Student: How does a binder grip a site where acidic side chains surround a few hydrophobic ones? The target is a HicB-like antitoxin domain-containing protein from Lachnospiraceae, and the binder is a nanobody.

Target: MTYYYPAVIRKKEDGYRVDVIDLEDCYGEGKTKEEALEDARYAGVNWLLVESEESMDFPRQTHLDDIVLGEGEEKTMLAFLMPKEGWDE

Starting nanobody: QVQLVESGGGLVQAGGSLRLACIASGRTSSIKKMAWFRQAPGKEREFVAAIRVKDGSTYYGESVKGRFTISRDNAKNTVYLQMNRLKPEDTAVYFCAARAILRSPRGRRELVEFWGQGTQVTVSS

Tutor: It has to cover the hydrophobic groups while compensating any carboxylates it shields from water. All structures and binding changes here are computed predictions, not measurements. Numbering is sequential along each chain and follows no antibody scheme.

Initially, binder K33, A35, F37, F47, A97, R99 and E113 surround W87 in a target loop. CDR3 also reaches the target's helical residues from D39 to E54, and its strand residue Y27. Each mutant starts from the working design, the best so far, and replaces it only if predicted to be better.

Student: Should I worry about binding with A98→L and R99→F?

Tutor: Yes, it is predicted to worsen greatly. In CDR3, A98 only grazes target W87, while R99 lies against that ring and forms a salt bridge with target E85. Phenylalanine cannot pair charges, and leucine may crowd the loop, but the mutant has no reliable pose to check.

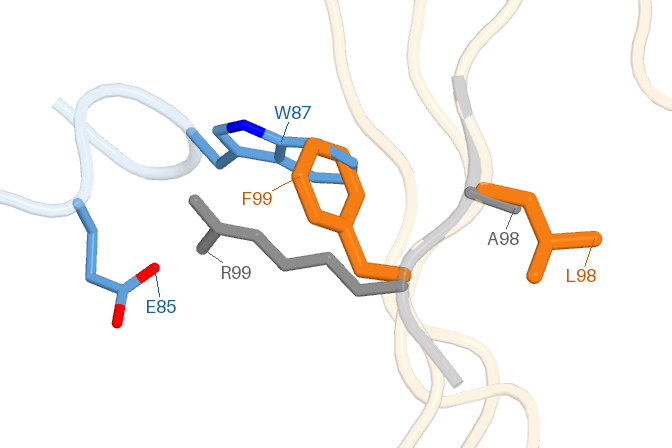
R99→F and A98→L overlaid on the earlier pose near target E85 and W87, with old side chains gray, new ones orange and target residues blue. These views use one predicted model apiece and draw its polar contacts as dashes; the text goes by what most predictions agree on, which may be fewer bonds.

Student: Up, down or flat: where does binding go with Y59→K and R99→K?

Tutor: Up, in the prediction, and both enter the working design. K59 in CDR2 rests against target D88 as tyrosine does, and K99 keeps target W87 but loses the E85 bridge. Extra positive charge may suit this acidic loop, though neither substitution is isolated.

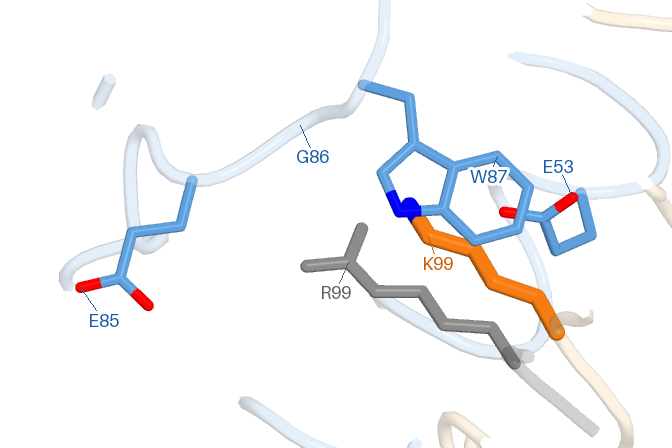
R99→K near target E53, E85, G86 and W87.

Student: Suppose M34→V and R106→Y were present. Would this be a poorer binder?

Tutor: Yes, a poorer one is expected. M34 in CDR1 hardly meets target W87, but R106 in CDR3 bridges target E29 and D39. Losing that charge is a plausible cause, although the mutant's placement is uncertain.

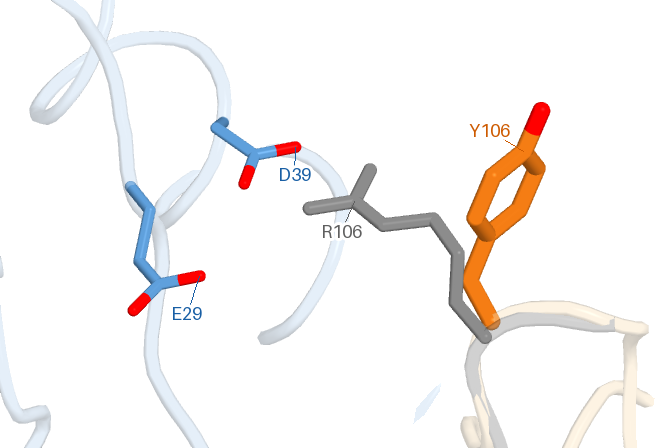
R106→Y near target E29 and D39.

Student: Are A98→V and K99→F likely to reinforce the interaction?

Tutor: No, the prediction has it severely undermined. Both original residues border target W87, and no dependable pose remains. Phenylalanine may again be a poor substitute for a cation, but position 98 also grows both times.

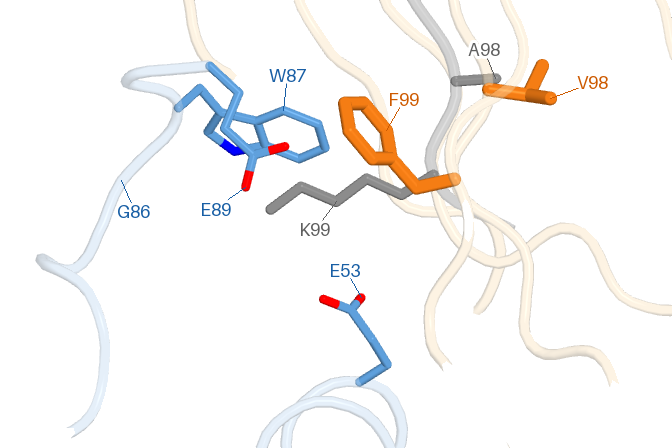
K99→F and A98→V near target E53, W87 and E89.

Student: Is the A97→F, R108→T, R109→T mutant stronger than the working design?

Tutor: No, it is modelled as far weaker, with no trustworthy pose. Small A97 fits against target W87, where phenylalanine may clash. R108 bonds to the target's Y27 backbone and D39, while R109 meets target N46 and V50. Threonines probably lack the reach.

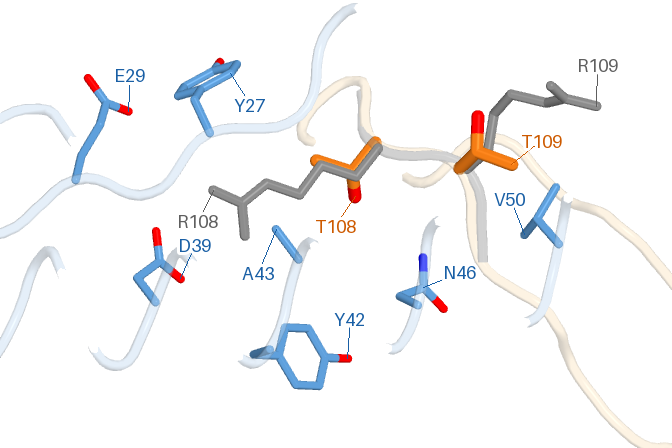
R108→T and R109→T overlaid on the earlier pose near target Y27, D39, N46 and V50.

Student: Should K32→S with E113→Q concern me?

Tutor: No, predicted binding improves, and both are kept. K32 in CDR1 only skims target E53 and E54, whereas serine hydrogen-bonds to E53. In CDR3, Q113 sits more closely against target W87 than the working design's glutamate does. Either could contribute.

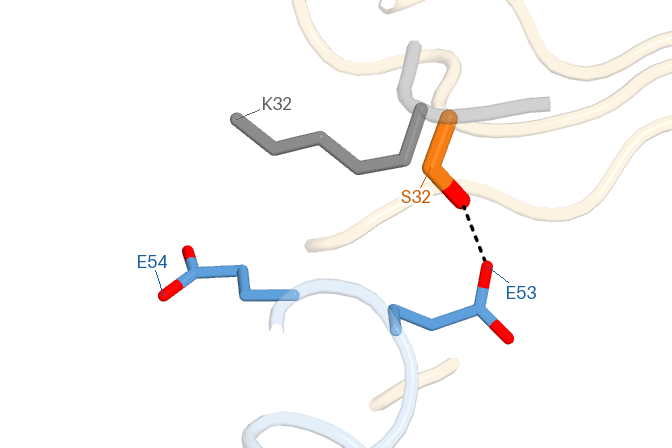
K32→S near target E53 and E54.

Student: Up, down or flat for S32→D, I101→L and Q113→Y?

Tutor: Sharply down, as computed. The original residues touch target E53, V50 and W87 respectively, and the mutant cannot be placed reliably. Aspartate may repel E53, and the other two may fit their hydrophobic partners poorly.

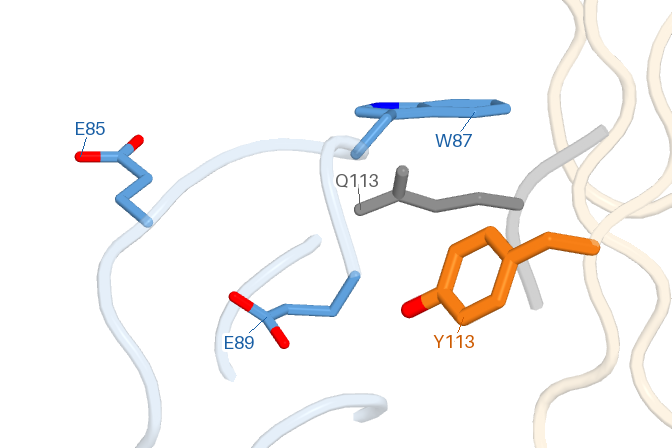
Q113→Y near target E85, W87 and E89.

Student: Would E110→Q and L111→N make a poorer binder?

Tutor: Yes, a much poorer one is predicted, with its pose unresolved. In CDR3, E110 hydrogen-bonds to target Y42 and touches N46, while L111 covers target L49 and E53. Glutamine may alter that bond, and polar asparagine probably covers L49 badly.

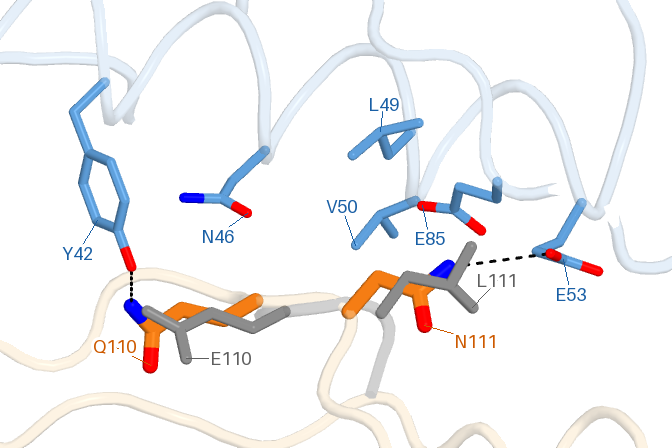
L111→N and E110→Q near target Y42, N46, L49 and E53.

Student: Might R108→L and L111→R reinforce the interaction?

Tutor: No, they are expected to undermine it. R111 keeps leucine's packing and adds salt bridges to target E53 and E85, and binder R52 gains a bond to the E53 backbone. But L108 gives up the bonds to target Y27 and D39, and binder R106 loses target E29. Those losses seem to outweigh the gains.

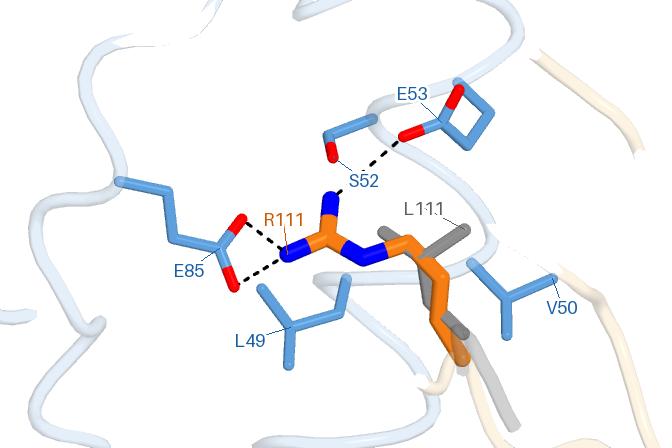
L111→R near target L49, E53 and E85.

Student: Is the K33→R, I101→Y mutant a stronger binder?

Tutor: No, far weaker by prediction. K33 in CDR1 bridges target E53 and E89 and flanks W87, while I101 contacts target V50. Arginine preserves charge, so bulky tyrosine is a reasonable suspect, but there is no credible pose to confirm that.

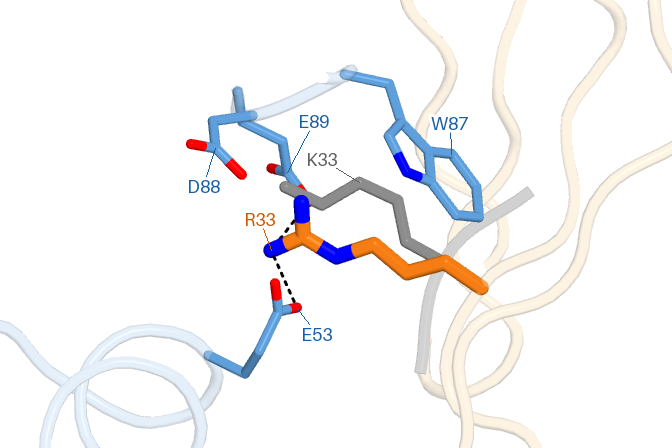
K33→R near target E53, W87, D88 and E89.

Student: Is there reason to worry about S32→G, K99→S and E110→D?

Tutor: Yes, modelled binding falls steeply, leaving no clear pose. Glycine removes the hydroxyl that bonds to target E53. K99, which in this working design bridges target E85 beside W87, loses length and charge. Aspartate may fall short of target Y42.

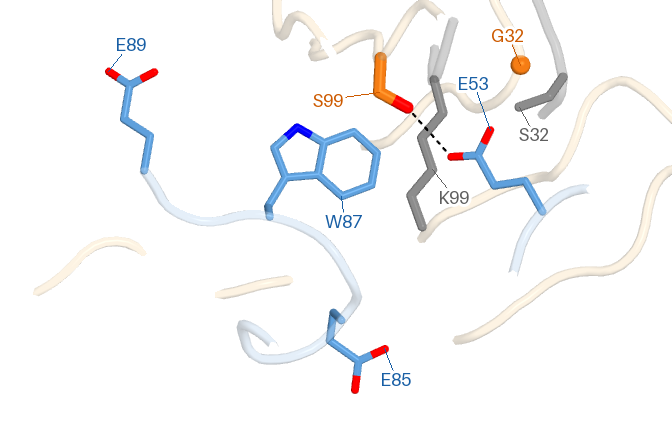
K99→S and S32→G near target E53, E85 and W87.

Student: Which way does binding move with M34→I, A98→L and K99→M?

Tutor: Far down, in the prediction. M34 and A98 only brush target W87. Methionine resembles lysine in length but cannot bridge target E85, which suggests that charge matters at 99. The accompanying substitutions and an uncertain pose leave that unproven.

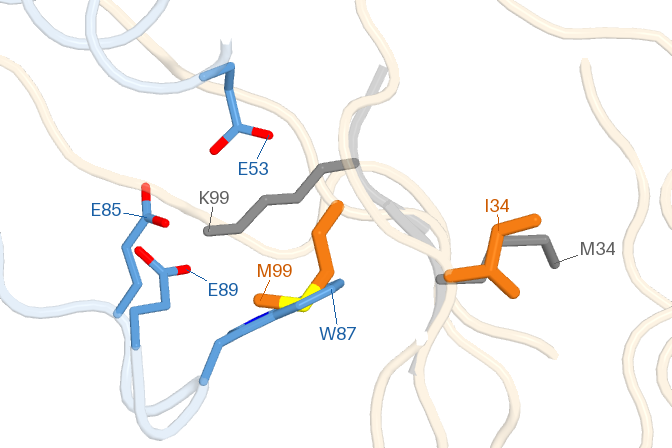
K99→M and M34→I overlaid on the earlier pose near target E85 and W87.

Student: Suppose it carried K54→R and L111→R. Would it bind more poorly?

Tutor: Yes, according to the prediction. In CDR2, R54 turns a faint contact with target E54 into a salt bridge, and R111 again bridges target E53 and E85. However, binder K33 loses its bridge to E53, so the cations may be competing.

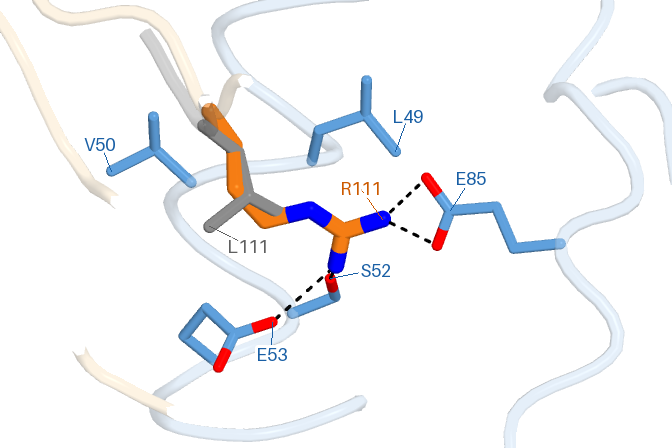
L111→R near target L49, E53 and E85.

Student: Would M34→N, K99→R and R106→S reinforce binding?

Tutor: No, computed binding weakens. Position 34 stays marginal, and R99 keeps target W87 while trading E85 for E53. S106 loses the bridges to target E29 and D39 and finds no stable partner, which is perhaps the main cost.

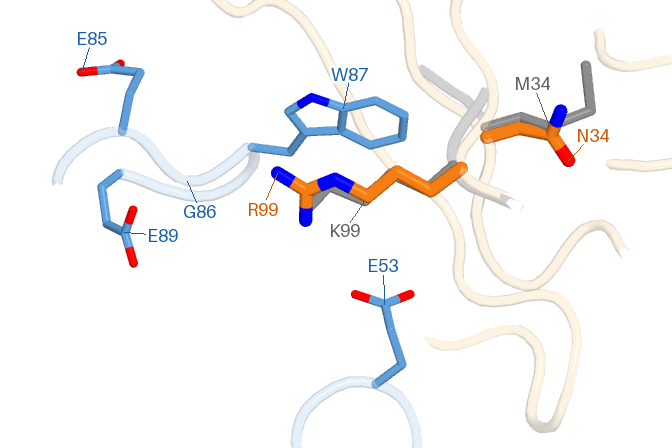
K99→R and M34→N near target E53, E85 and W87.

Student: Is the K33→R, Q113→E mutant stronger than the working design?

Tutor: Yes, it is predicted to be stronger, and it becomes the working design. R33 keeps target E53 and W87 and bridges E85 in place of E89. The restored E113 adds a hydrogen bond to W87, and binder R52 bonds to the target's E53 backbone. Arginine can evidently fit at 33, which casts more suspicion on I101→Y.

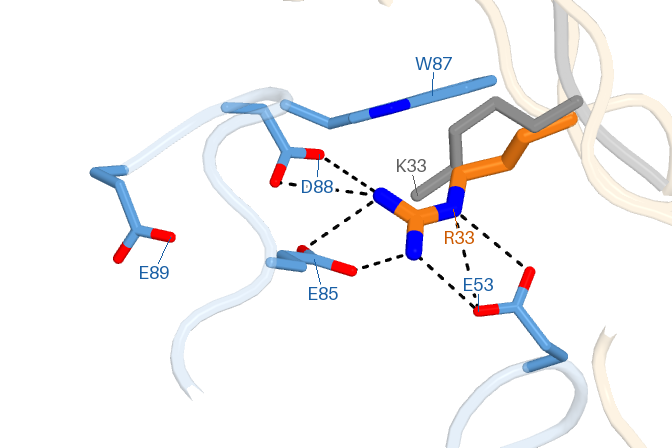
K33→R near target E53, E85, W87 and E89.

Student: Should I be uneasy about S32→R and R52→Y?

Tutor: Yes, binding is expected to worsen. R32 still touches target E53 but lacks serine's hydrogen bond. In CDR2, tyrosine forfeits R52's backbone bond and salt bridge to the same glutamate. E53 appears to need well-placed polar partners.

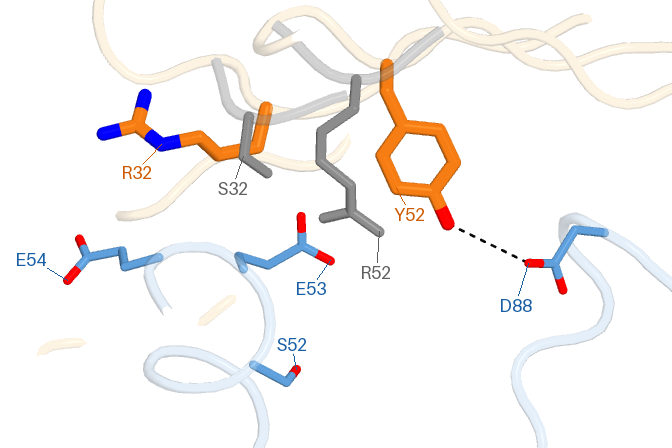
S32→R and R52→Y near target S52, E53, E54 and D88.

Student: Up, down or flat with A50→V and E113→D?

Tutor: About flat, as modelled, so neither is kept. Valine in CDR2 makes fuller contact with target W87, but D113 loses its hold on that ring and sits near the like charge of target E85. Binder R52 swaps its backbone bond for a bridge to target D88. These effects may cancel.

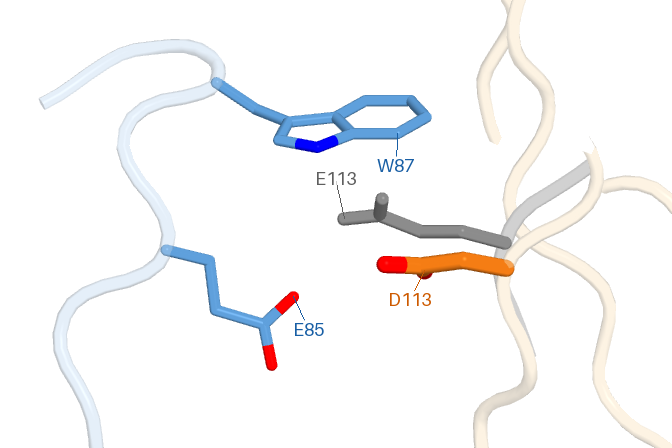
E113→D near target E85 and W87.

Student: With S104→D, R106→K and V112→D, would it become a poorer binder?

Tutor: No, a better one is predicted, and all three carry forward. K106 retains the bridges to target E29 and D39 and nestles against E29, while binder R108 gains packing with target Y27. Neither aspartate contacts the target steadily, so the contacts do not explain any part they play.

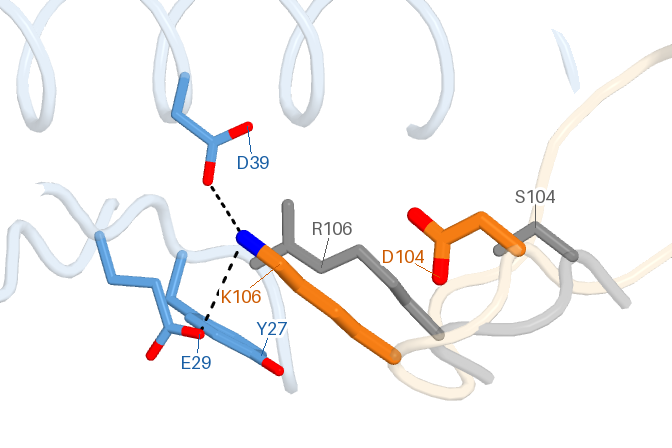
R106→K and S104→D with target Y27, E29 and D39.

Student: Are S32→K and K106→R likely to reinforce the interaction?

Tutor: No, they are predicted to undermine it. K32 loses serine's hydrogen bond and close fit with target E53. R106 keeps its salt bridges but loses the packing against target E29. The shorter side chains may simply fit better.

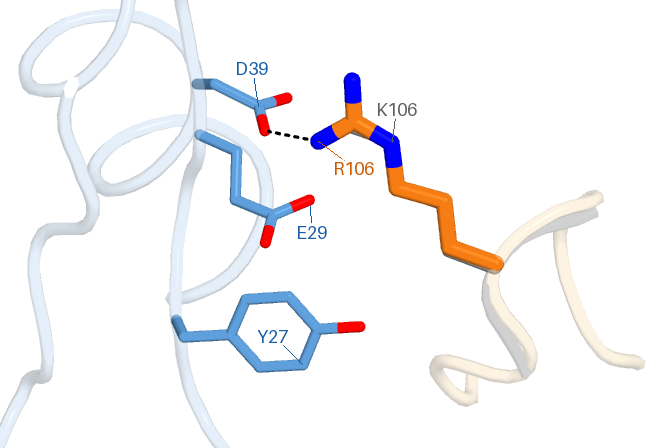
K106→R near target Y27, E29 and D39.

Student: Which design comes out best overall?

Tutor: The one carrying K32→S, K33→R, Y59→K, R99→K, S104→D, R106→K and V112→D. Its predicted binding is far better than the starting nanobody's, and its interface is modelled with confidence.

Final nanobody: QVQLVESGGGLVQAGGSLRLACIASGRTSSISRMAWFRQAPGKEREFVAAIRVKDGSTKYGESVKGRFTISRDNAKNTVYLQMNRLKPEDTAVYFCAAKAILRDPKGRRELDEFWGQGTQVTVSS

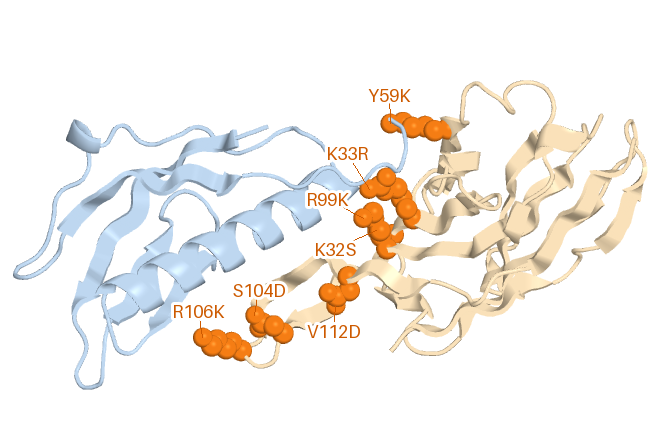
The whole final complex, with the target pale blue, the binder pale orange and side chains that differ from the start as orange spheres.

Student: So what does this target want from a binder?

Tutor: The predictions favor a pocket for target W87, built from small binder residues at 35 and 97, phenylalanines at 37 and 47, and a hydrogen-bonding glutamate at 113. Long cations at 33 and 99 flank the ring and pair with target E85.

Along the helix, they favor binder S32, R33 and R52 as polar partners for target E53, with aliphatic I101 and L111 over target V50 and L49. Binder R109 pairs with target E54, and binder E110 meets target N46. Near target Y27, E29 and D39, they favor lysine at 106 and arginine at 108.

They disfavor mutants that remove the charge at 99, 106 or 108, enlarge 97, 98 or 101, or replace S32 or L111, even when new salt bridges appear. Because the substitutions always come in groups, each single-position preference remains an inference.